Student: The target is a monooxygenase from Pediococcus.

Target sequence: MTRNLISSFGSKSILESIKKKNSDRKMIILSNTSENDSFQLVDFSDRENIFQSPNRYQVLFESGFSITGNLFRFDFFELSDDSLKAFDQKIQNWANSNADSYDLQNSFLLNPLDGKPSNRALLTIWNQESNRSTFEVRDLQNIIAPYTNQNYFRTIYQVVN

Starting minibinder: MEEIKELSEEYKKMSYAEQYKVKMIAGAIFQEKEKKDSFFKSIGNANGGYFSYEASLKYLEKSPPKDREKYLKVLKEIFKKAKS

This is the structural model for those sequences.
């Protein structure tokens, strides 16, 4: 059975209402304050979609079991077909090598279902304070650097309390 | 309406990362517009409180031309930011 991860953008108030109405789901509201207070609700329940305009992902790999970090980083890639296997293996190797890291809580290698089969998303969940040493981030940057072409995009969210 | 349909086709041609940025930026911009403008609040209601490109297009087909022009201006702003 294929695991799924689903999210939606929306206003803070609407996302809070959805989360309250669906309290039996594992859902986290995220904020990106550097981008005009953009909000996103992520549903980790591996259940049917409840959003009107979802971002849908197939989970290809997950390294941990916790989603309780305070910092959620999304990296989006458009890869060549020739690069897919190597990329997926590099990410899995990196994630497995960092599974015992204090800072890194989880890694999700994702295939965005609304994109091409050659698209990947990487969700990393961190337990970090702001402006922290970036050893683990630096290692990730070194791994992904060959794949950061003009269609690469990175965005960082904080958990809303 | 033809311009809005053209932007919808442009959106479909965007990379996944560009489409993600459009949705992220749209959510933020429309949230602020809804606070200040009843037309954008009505679009928000039509979308069920989310940004939905499809729901917006259906709503706009019934809207006066000046409201469609207002929405188009905001869409162009969003697309420009997403591509920058």
């Amino acid at each position: 059975m294929t695991r799924n991860l689903i999210s939606s953008f929306g206003s803070k108030s609407i996302l809070e209402s959805i989360k309250k109405k669906n309290s039996d789901r594992k859902m986290i509201i995220l904020s990106n304050t550097s981008e005009n207070d953009s909000f996103q609700l992520v549903d980790f329940s591996d259940r049917e979609n409840i959003f009107q305009s979802p971002n849908r992902y197939q989970v290809l790999f997950e390294s941990g079991f916790s989603i309780t970090g305070n910092l959620f980083r999304f990296d989006f890639f458009e890869l060549s077909d020739d690069s897919l296997k190597a990329f997926d293996q590099k990410i899995q190797n990196w994630a497995n090598s960092n599974a015992d890291s204090y800072d890194l809580q989880n890694s999700f290698l994702l295939n965005p279902l609304d994109g091409k089969p050659s698209n990947r998303a990487l969700l990393t969940i961190w337990n970090q304070e702001s402006n922290r040493s970036t050893f683990e981030v630096r290692d990730l940057q070194n791994i992904i650097a060959p794949y950061t072409n003009q269609n690469y995009f990175r965005t960082i969210y904080q958990v809303v309390n | 309406m033809e311009e809005i349909k053209e932007l919808s086709e442009e959106y479909k041609k965007m990379s996944y990362a560009e489409q993600y940025k459009v949705k992220m930026i749209a959510g933020a911009i429309f949230q602020e517009k809804e606070k200040k403008d009843s037309f954008f609040k009505s679009i928000g209601n039509a979308n069920g409180g989310y940004f939905s490109y499809e729901a917006s297009l259906k709503y706009l087909e019934k809207s006066p031309p000046k409201d469609r022009e207002k929405y188009l201006k905001v869409l162009k702003e969003i697309f420009k930011k997403a591509k920058s």

Tutor: All structures and binding outcomes here are computed predictions, not measurements.

Student: Binder Y20 rests against target F9, F76 and F153 and hydrogen-bonds to Q40. Is Y20->M predicted to let the binder engage the target more strongly?

Tutor: No, about as strongly. Methionine touches target F9, N55 and F76, giving up Q40 and F153. The binder shifts and makes contacts elsewhere, which may compensate. The parent sequence keeps Y20.

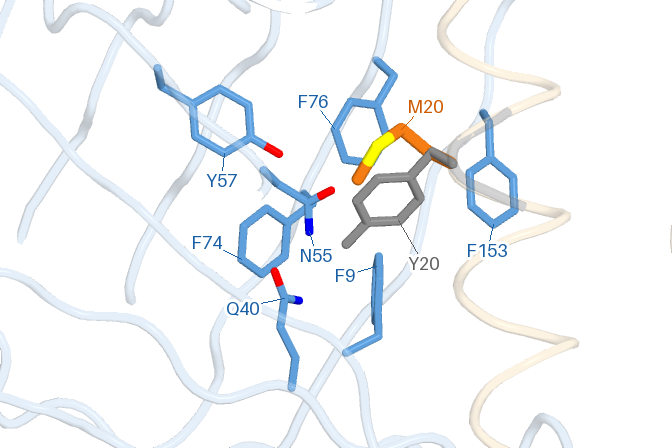
Y20->M near target F9, Q40, F76 and F153, with the old side chain gray, the new one orange and target residues blue. Here and below, any dashes link polar atoms that lie close in one sampled model; the discussion ignores those that don't recur across predictions.

Student: Binder Y16 hydrogen-bonds to target Y57 and touches F76, P112, D114 and G115; binder K23 touches target F9 and hydrogen-bonds to N55. Does the variant with Y16->F and K23->R improve predicted binding?

Tutor: No, it is a regression. The binder moves, retaining only target F76, P112 and F9 at these positions. Losing both hydrogen bonds may explain it, though neither mutation is isolated.

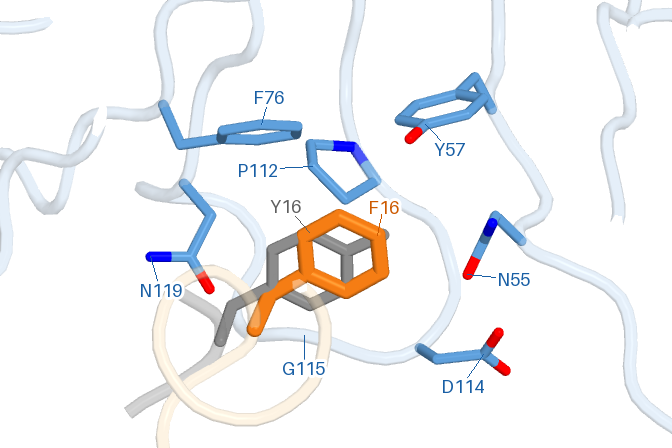
Y16->F beside target Y57, F76 and P112.

Student: Binder K21 lies against target F153. How does K21->T affect computed affinity?

Tutor: It decreases. Threonine makes no lasting contact, and binder Q31 loses its hydrogen bond to the target's K12 backbone. Threonine is probably too short to reach the ring as lysine's carbon chain can.

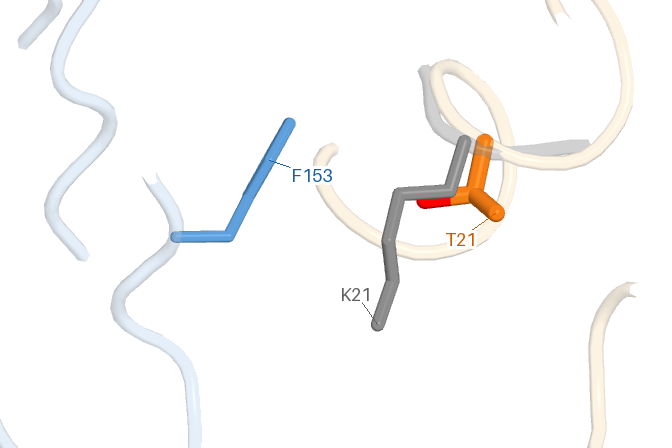
K21->T with target F153.

Student: With binder K21 on target F153, and binder K23 on target F9 and N55, are K21->R and K23->V expected to strengthen engagement?

Tutor: No, to weaken it. Arginine does not settle on target F153, and valine keeps F9 but cannot hydrogen-bond to N55 through its side chain. Either loss could contribute.

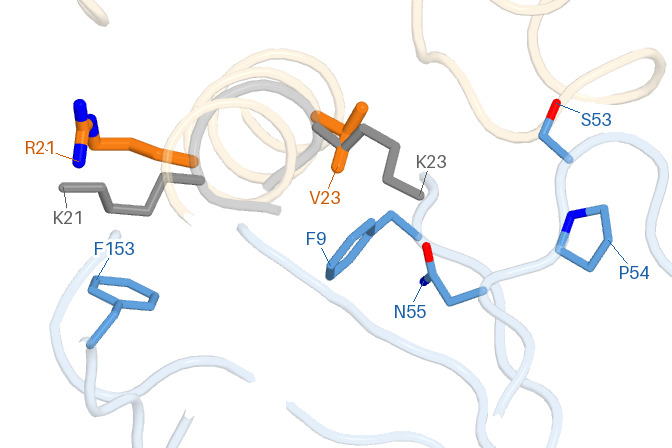
K21->R and K23->V near target F9, N55 and F153.

Student: Does pairing K21->L, at that F153 contact, with G48->P, in a binder loop grazing target I14 and Q52, improve modelled binding?

Tutor: No, it is neither better nor worse. Leucine keeps target F153, suggesting that this contact needs nonpolar surface more than charge. Proline only brushes target Q52.

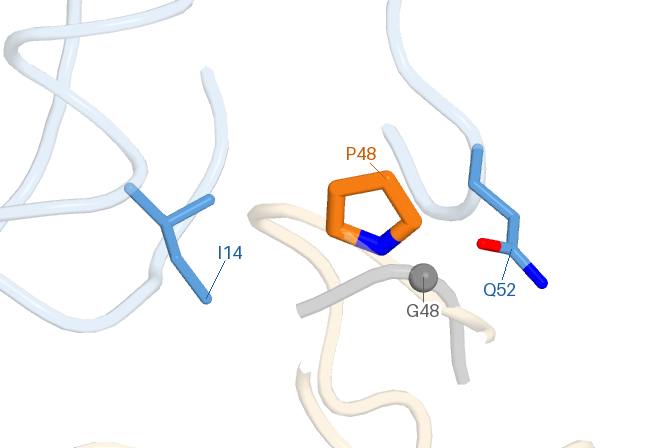
G48->P near target I14 and Q52.

Student: Binder E32, in helix 2, has no stable target contact. What does E32->R do to predicted affinity?

Tutor: Affinity increases in the prediction, and R32 enters the parent sequence. Arginine forms a salt bridge with target D37 and hydrogen-bonds to the N36 backbone. A long, positive side chain likely suits this acidic loop. Binder Y20 also gains a hydrogen bond to target Y157.

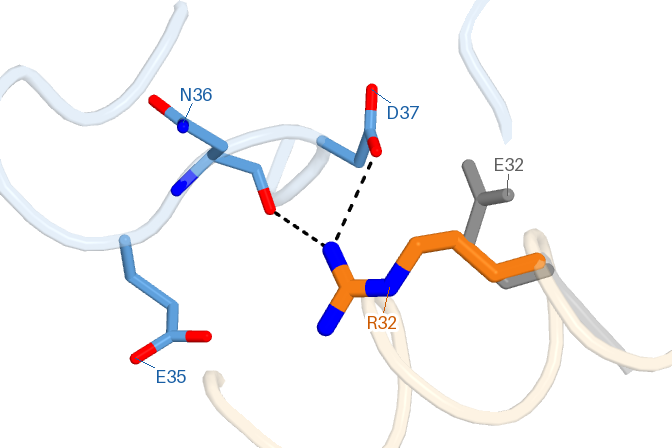
E32->R beside target E35, N36 and D37.

Student: Binder K41, in helix 3, also lacks a regular partner. Is K41->L expected to make the binder hold more strongly?

Tutor: No, about as strongly. Leucine finds no target partner either, which probably explains it.

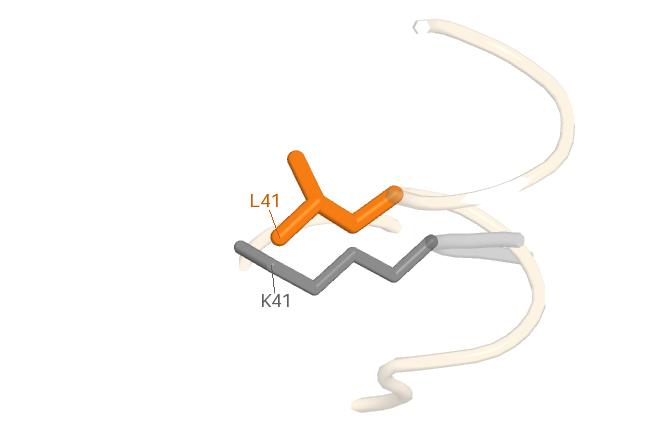
K41->L, with no target residue close enough to draw.

Student: Binder M24 sits against target F9, F153 and T155, and its backbone hydrogen-bonds to S38. Is the M24->Y variant a predicted improvement?

Tutor: No, a regression. Tyrosine trades target T155 for N32 and E35 and keeps the rest. The contacts alone don't explain the decline; the rigid ring may fit poorly.

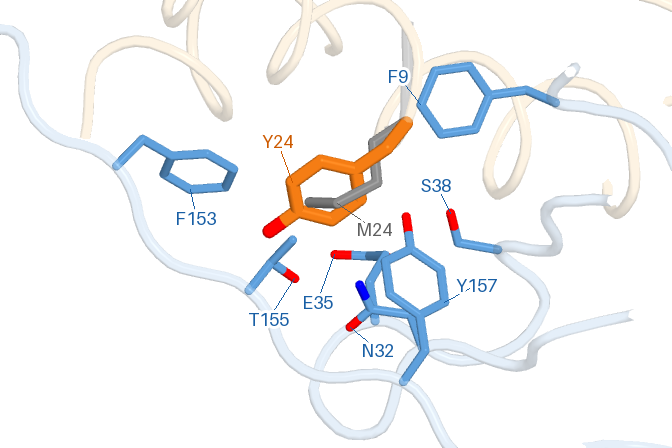
M24->Y among target F9, N32, E35, F153 and T155.

Student: How does M24->S, at the same largely nonpolar patch, affect modelled affinity?

Tutor: It decreases. Serine adds a hydrogen bond to target S38 but loses F153 and T155. That bond apparently cannot replace methionine's packing.

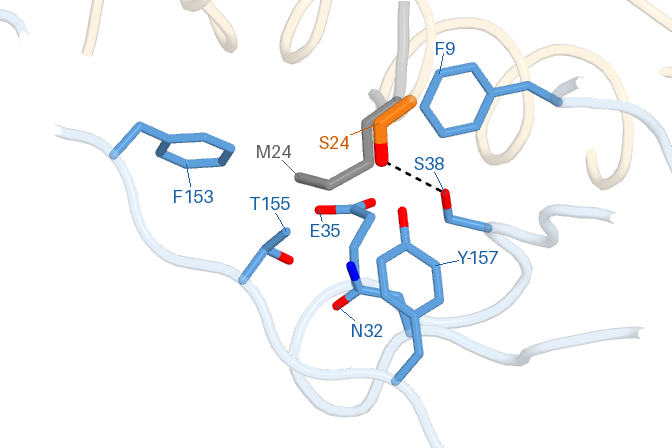
M24->S among target F9, S38, F153 and T155.

Student: Binder Q31 touches target S11 and F39 and hydrogen-bonds to the K12 and D37 backbones. Is Q31->N, with K23->R at the target's F9 and N55, predicted to strengthen engagement?

Tutor: No, it stays about level. Arginine preserves both of lysine's contacts this time. Asparagine loses target F39 but keeps S11 and bonds to the G10 and D37 backbones, plausibly a comparable arrangement.

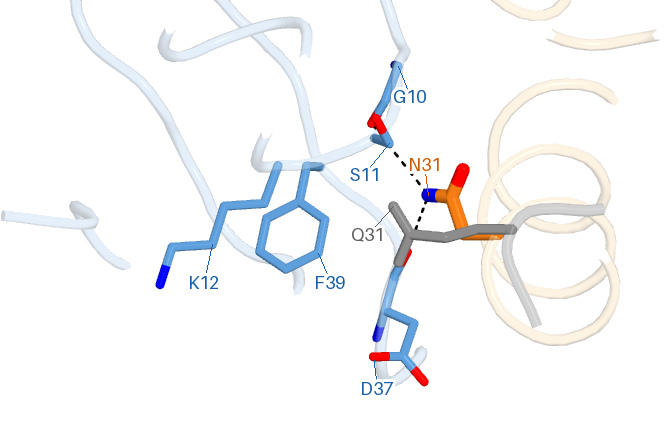
Q31->N near target G10, S11, K12, D37 and F39.

Student: Binder A17 skims target F76, N151 and F153, while binder R32 holds target N36 and D37. Do A17->K and R32->M improve computed binding?

Tutor: No, they worsen it. Lysine reaches target N151, F153 and the Q150 backbone, while methionine touches D37 without a salt bridge. The binder shifts: its K35 pairs with target D37, but its Y20 loses hydrogen bonds to target Q40 and Y157. Either mutation could be responsible.

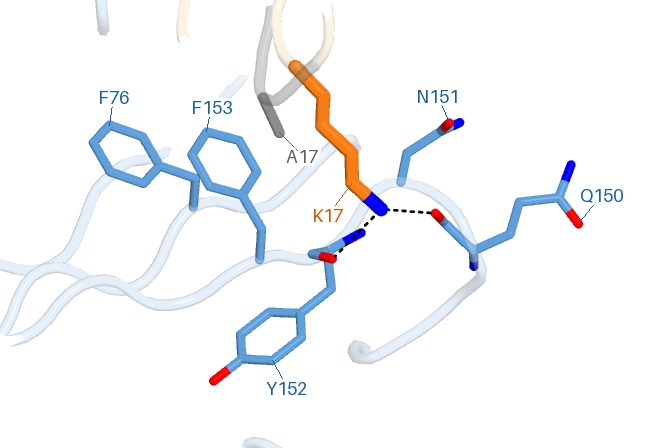
A17->K near target Q150, N151 and F153.

Student: R32->E replaces that same partner of target N36 and D37, and I43->V changes a binder helix 3 residue with no lasting contact. What is their effect on predicted affinity?

Tutor: It falls. Neither new residue holds the target. Glutamate is probably unwelcome beside the acidic loop, consistent with the earlier gain from arginine alone.

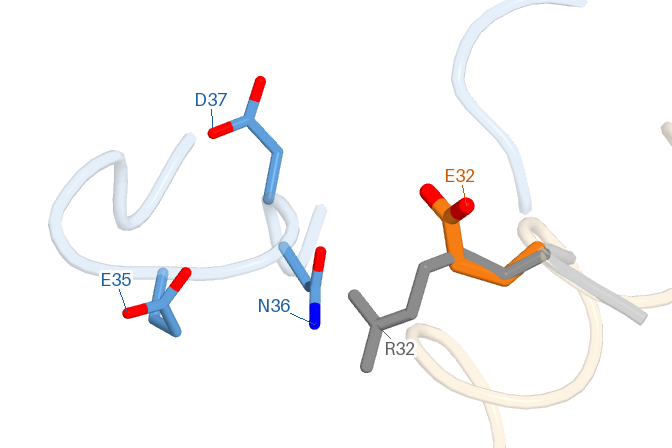
R32->E beside target E35, N36 and D37.

Student: Binder Q31 still contacts target S11, F39 and the K12 and D37 backbones. Is Q31->Y expected to give a stronger grip?

Tutor: No, about the same. Tyrosine lies against target S11, D37 and F39, and its packing may offset the lost hydrogen bonds.

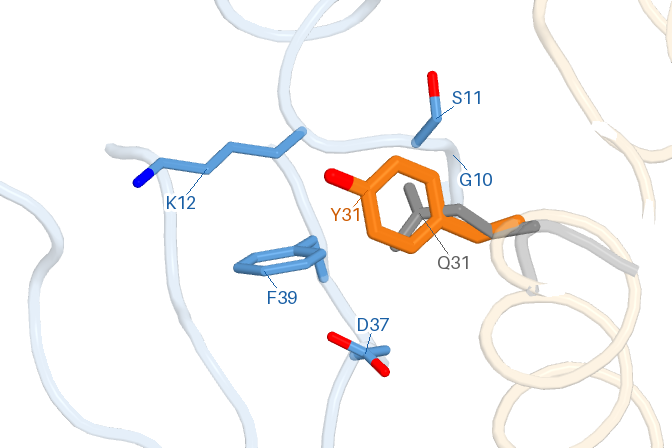
Q31->Y near target S11, K12, D37 and F39.

Student: Binder M24 meets target F9, F153 and T155, and the binder's loop residue F51 grazes target S53. Is the variant with M24->I and F51->Y a modelled improvement?

Tutor: No, neither better nor worse. Isoleucine retains methionine's contacts and adds target E35, so it seems a reasonable nonpolar substitute. Tyrosine reaches target G10, while binder Y20 loses target F153 and Y157.

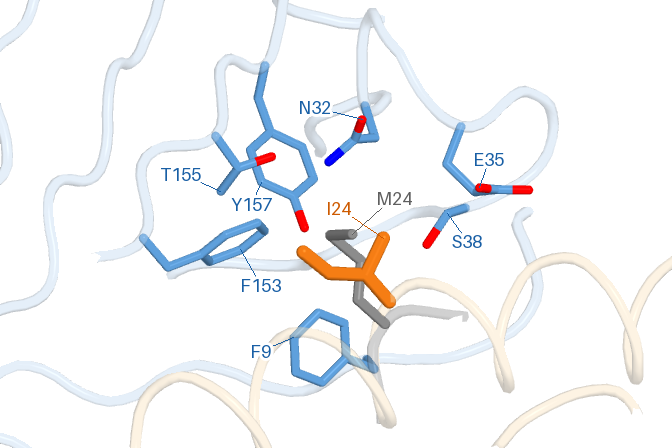
M24->I among target F9, E35, F153 and T155.

Student: Binder A17 makes only glancing contact with target F76, N151 and F153. How does A17->V affect computed affinity?

Tutor: There is no discernible effect. Valine settles against target N151 and F153, but binder S15 loses target N151 and binder Y20 loses target Q40, perhaps cancelling the gain. The parent sequence still carries only E32->R.

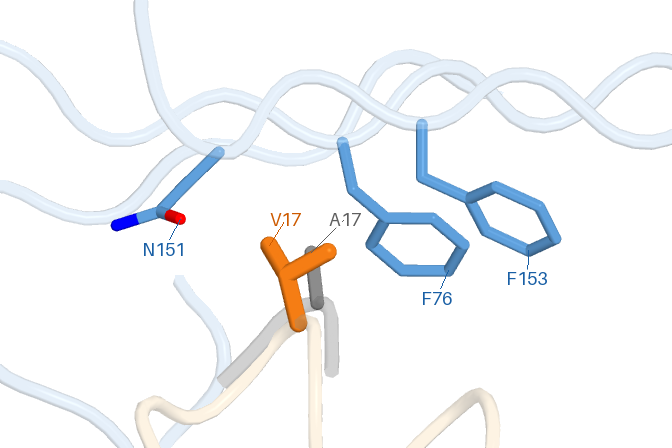
A17->V near target F76, N151 and F153.

Student: The binder's loop residue Y50 touches target S8, I18, F51 and Q52; binder D67, in helix 5, has no steady partner. Are Y50->S and D67->M predicted to let the binder engage more strongly?

Tutor: Yes, more strongly, and both join the parent sequence. Serine exchanges the ring's packing for a hydrogen bond to the target's F9 backbone, while methionine makes no stable contact. A smaller residue may let the loop sit closer, but the two mutations are not tested separately.

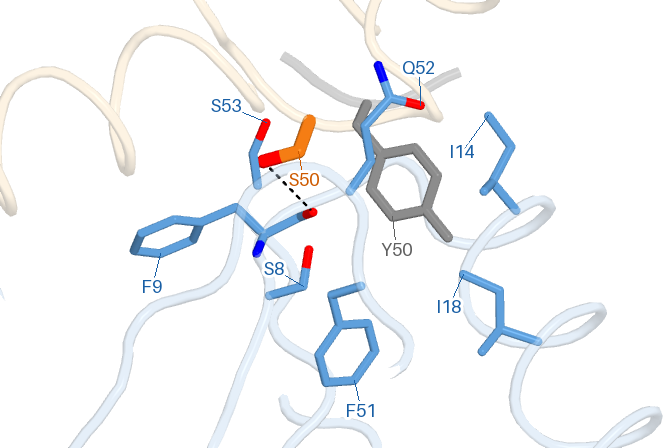
Y50->S near target S8, F9, I18, F51 and Q52.

Student: Which design is best overall?

Tutor: The one carrying E32->R, Y50->S and D67->M. Its predicted binding is far better than the start's, with a confidently modelled interface.

Final sequence: MEEIKELSEEYKKMSYAEQYKVKMIAGAIFQRKEKKDSFFKSIGNANGGSFSYEASLKYLEKSPPKMREKYLKVLKEIFKKAKS

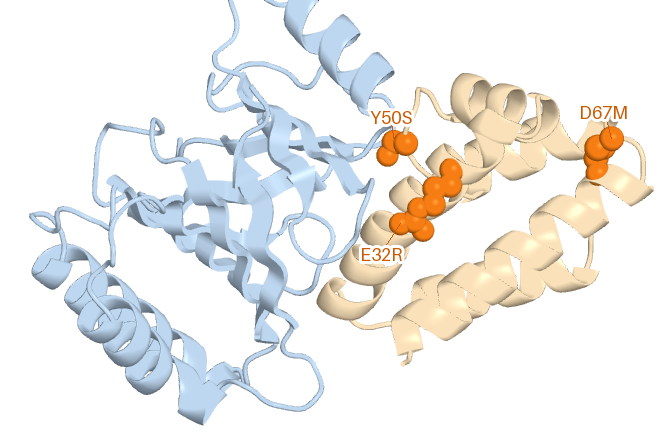
The final complex, with the target pale blue, the binder pale orange and the mutated side chains as orange spheres.

Student: What does this target want from a binder?

Tutor: The predictions favor an interface carried by binder helix 2. Its Y16 and Y20 combine ring packing with hydrogen bonds around target F9, F76 and F153, though methionine is tolerated at 20. Binder position 21 should reach target F153, as lysine and leucine do, and position 23 should preferably keep a hydrogen bond to target N55. Position 24 suits a medium-sized nonpolar side chain, while 31 is more permissive.

They also favor arginine at binder 32, which pairs with target E35 and D37 in the final design, and serine at binder 50 against the target's F9 backbone, at least alongside D67->M. They disfavor threonine at 21, serine or tyrosine at 24, glutamate at 32, and losing the hydrogen bonds from 16 and 23 together.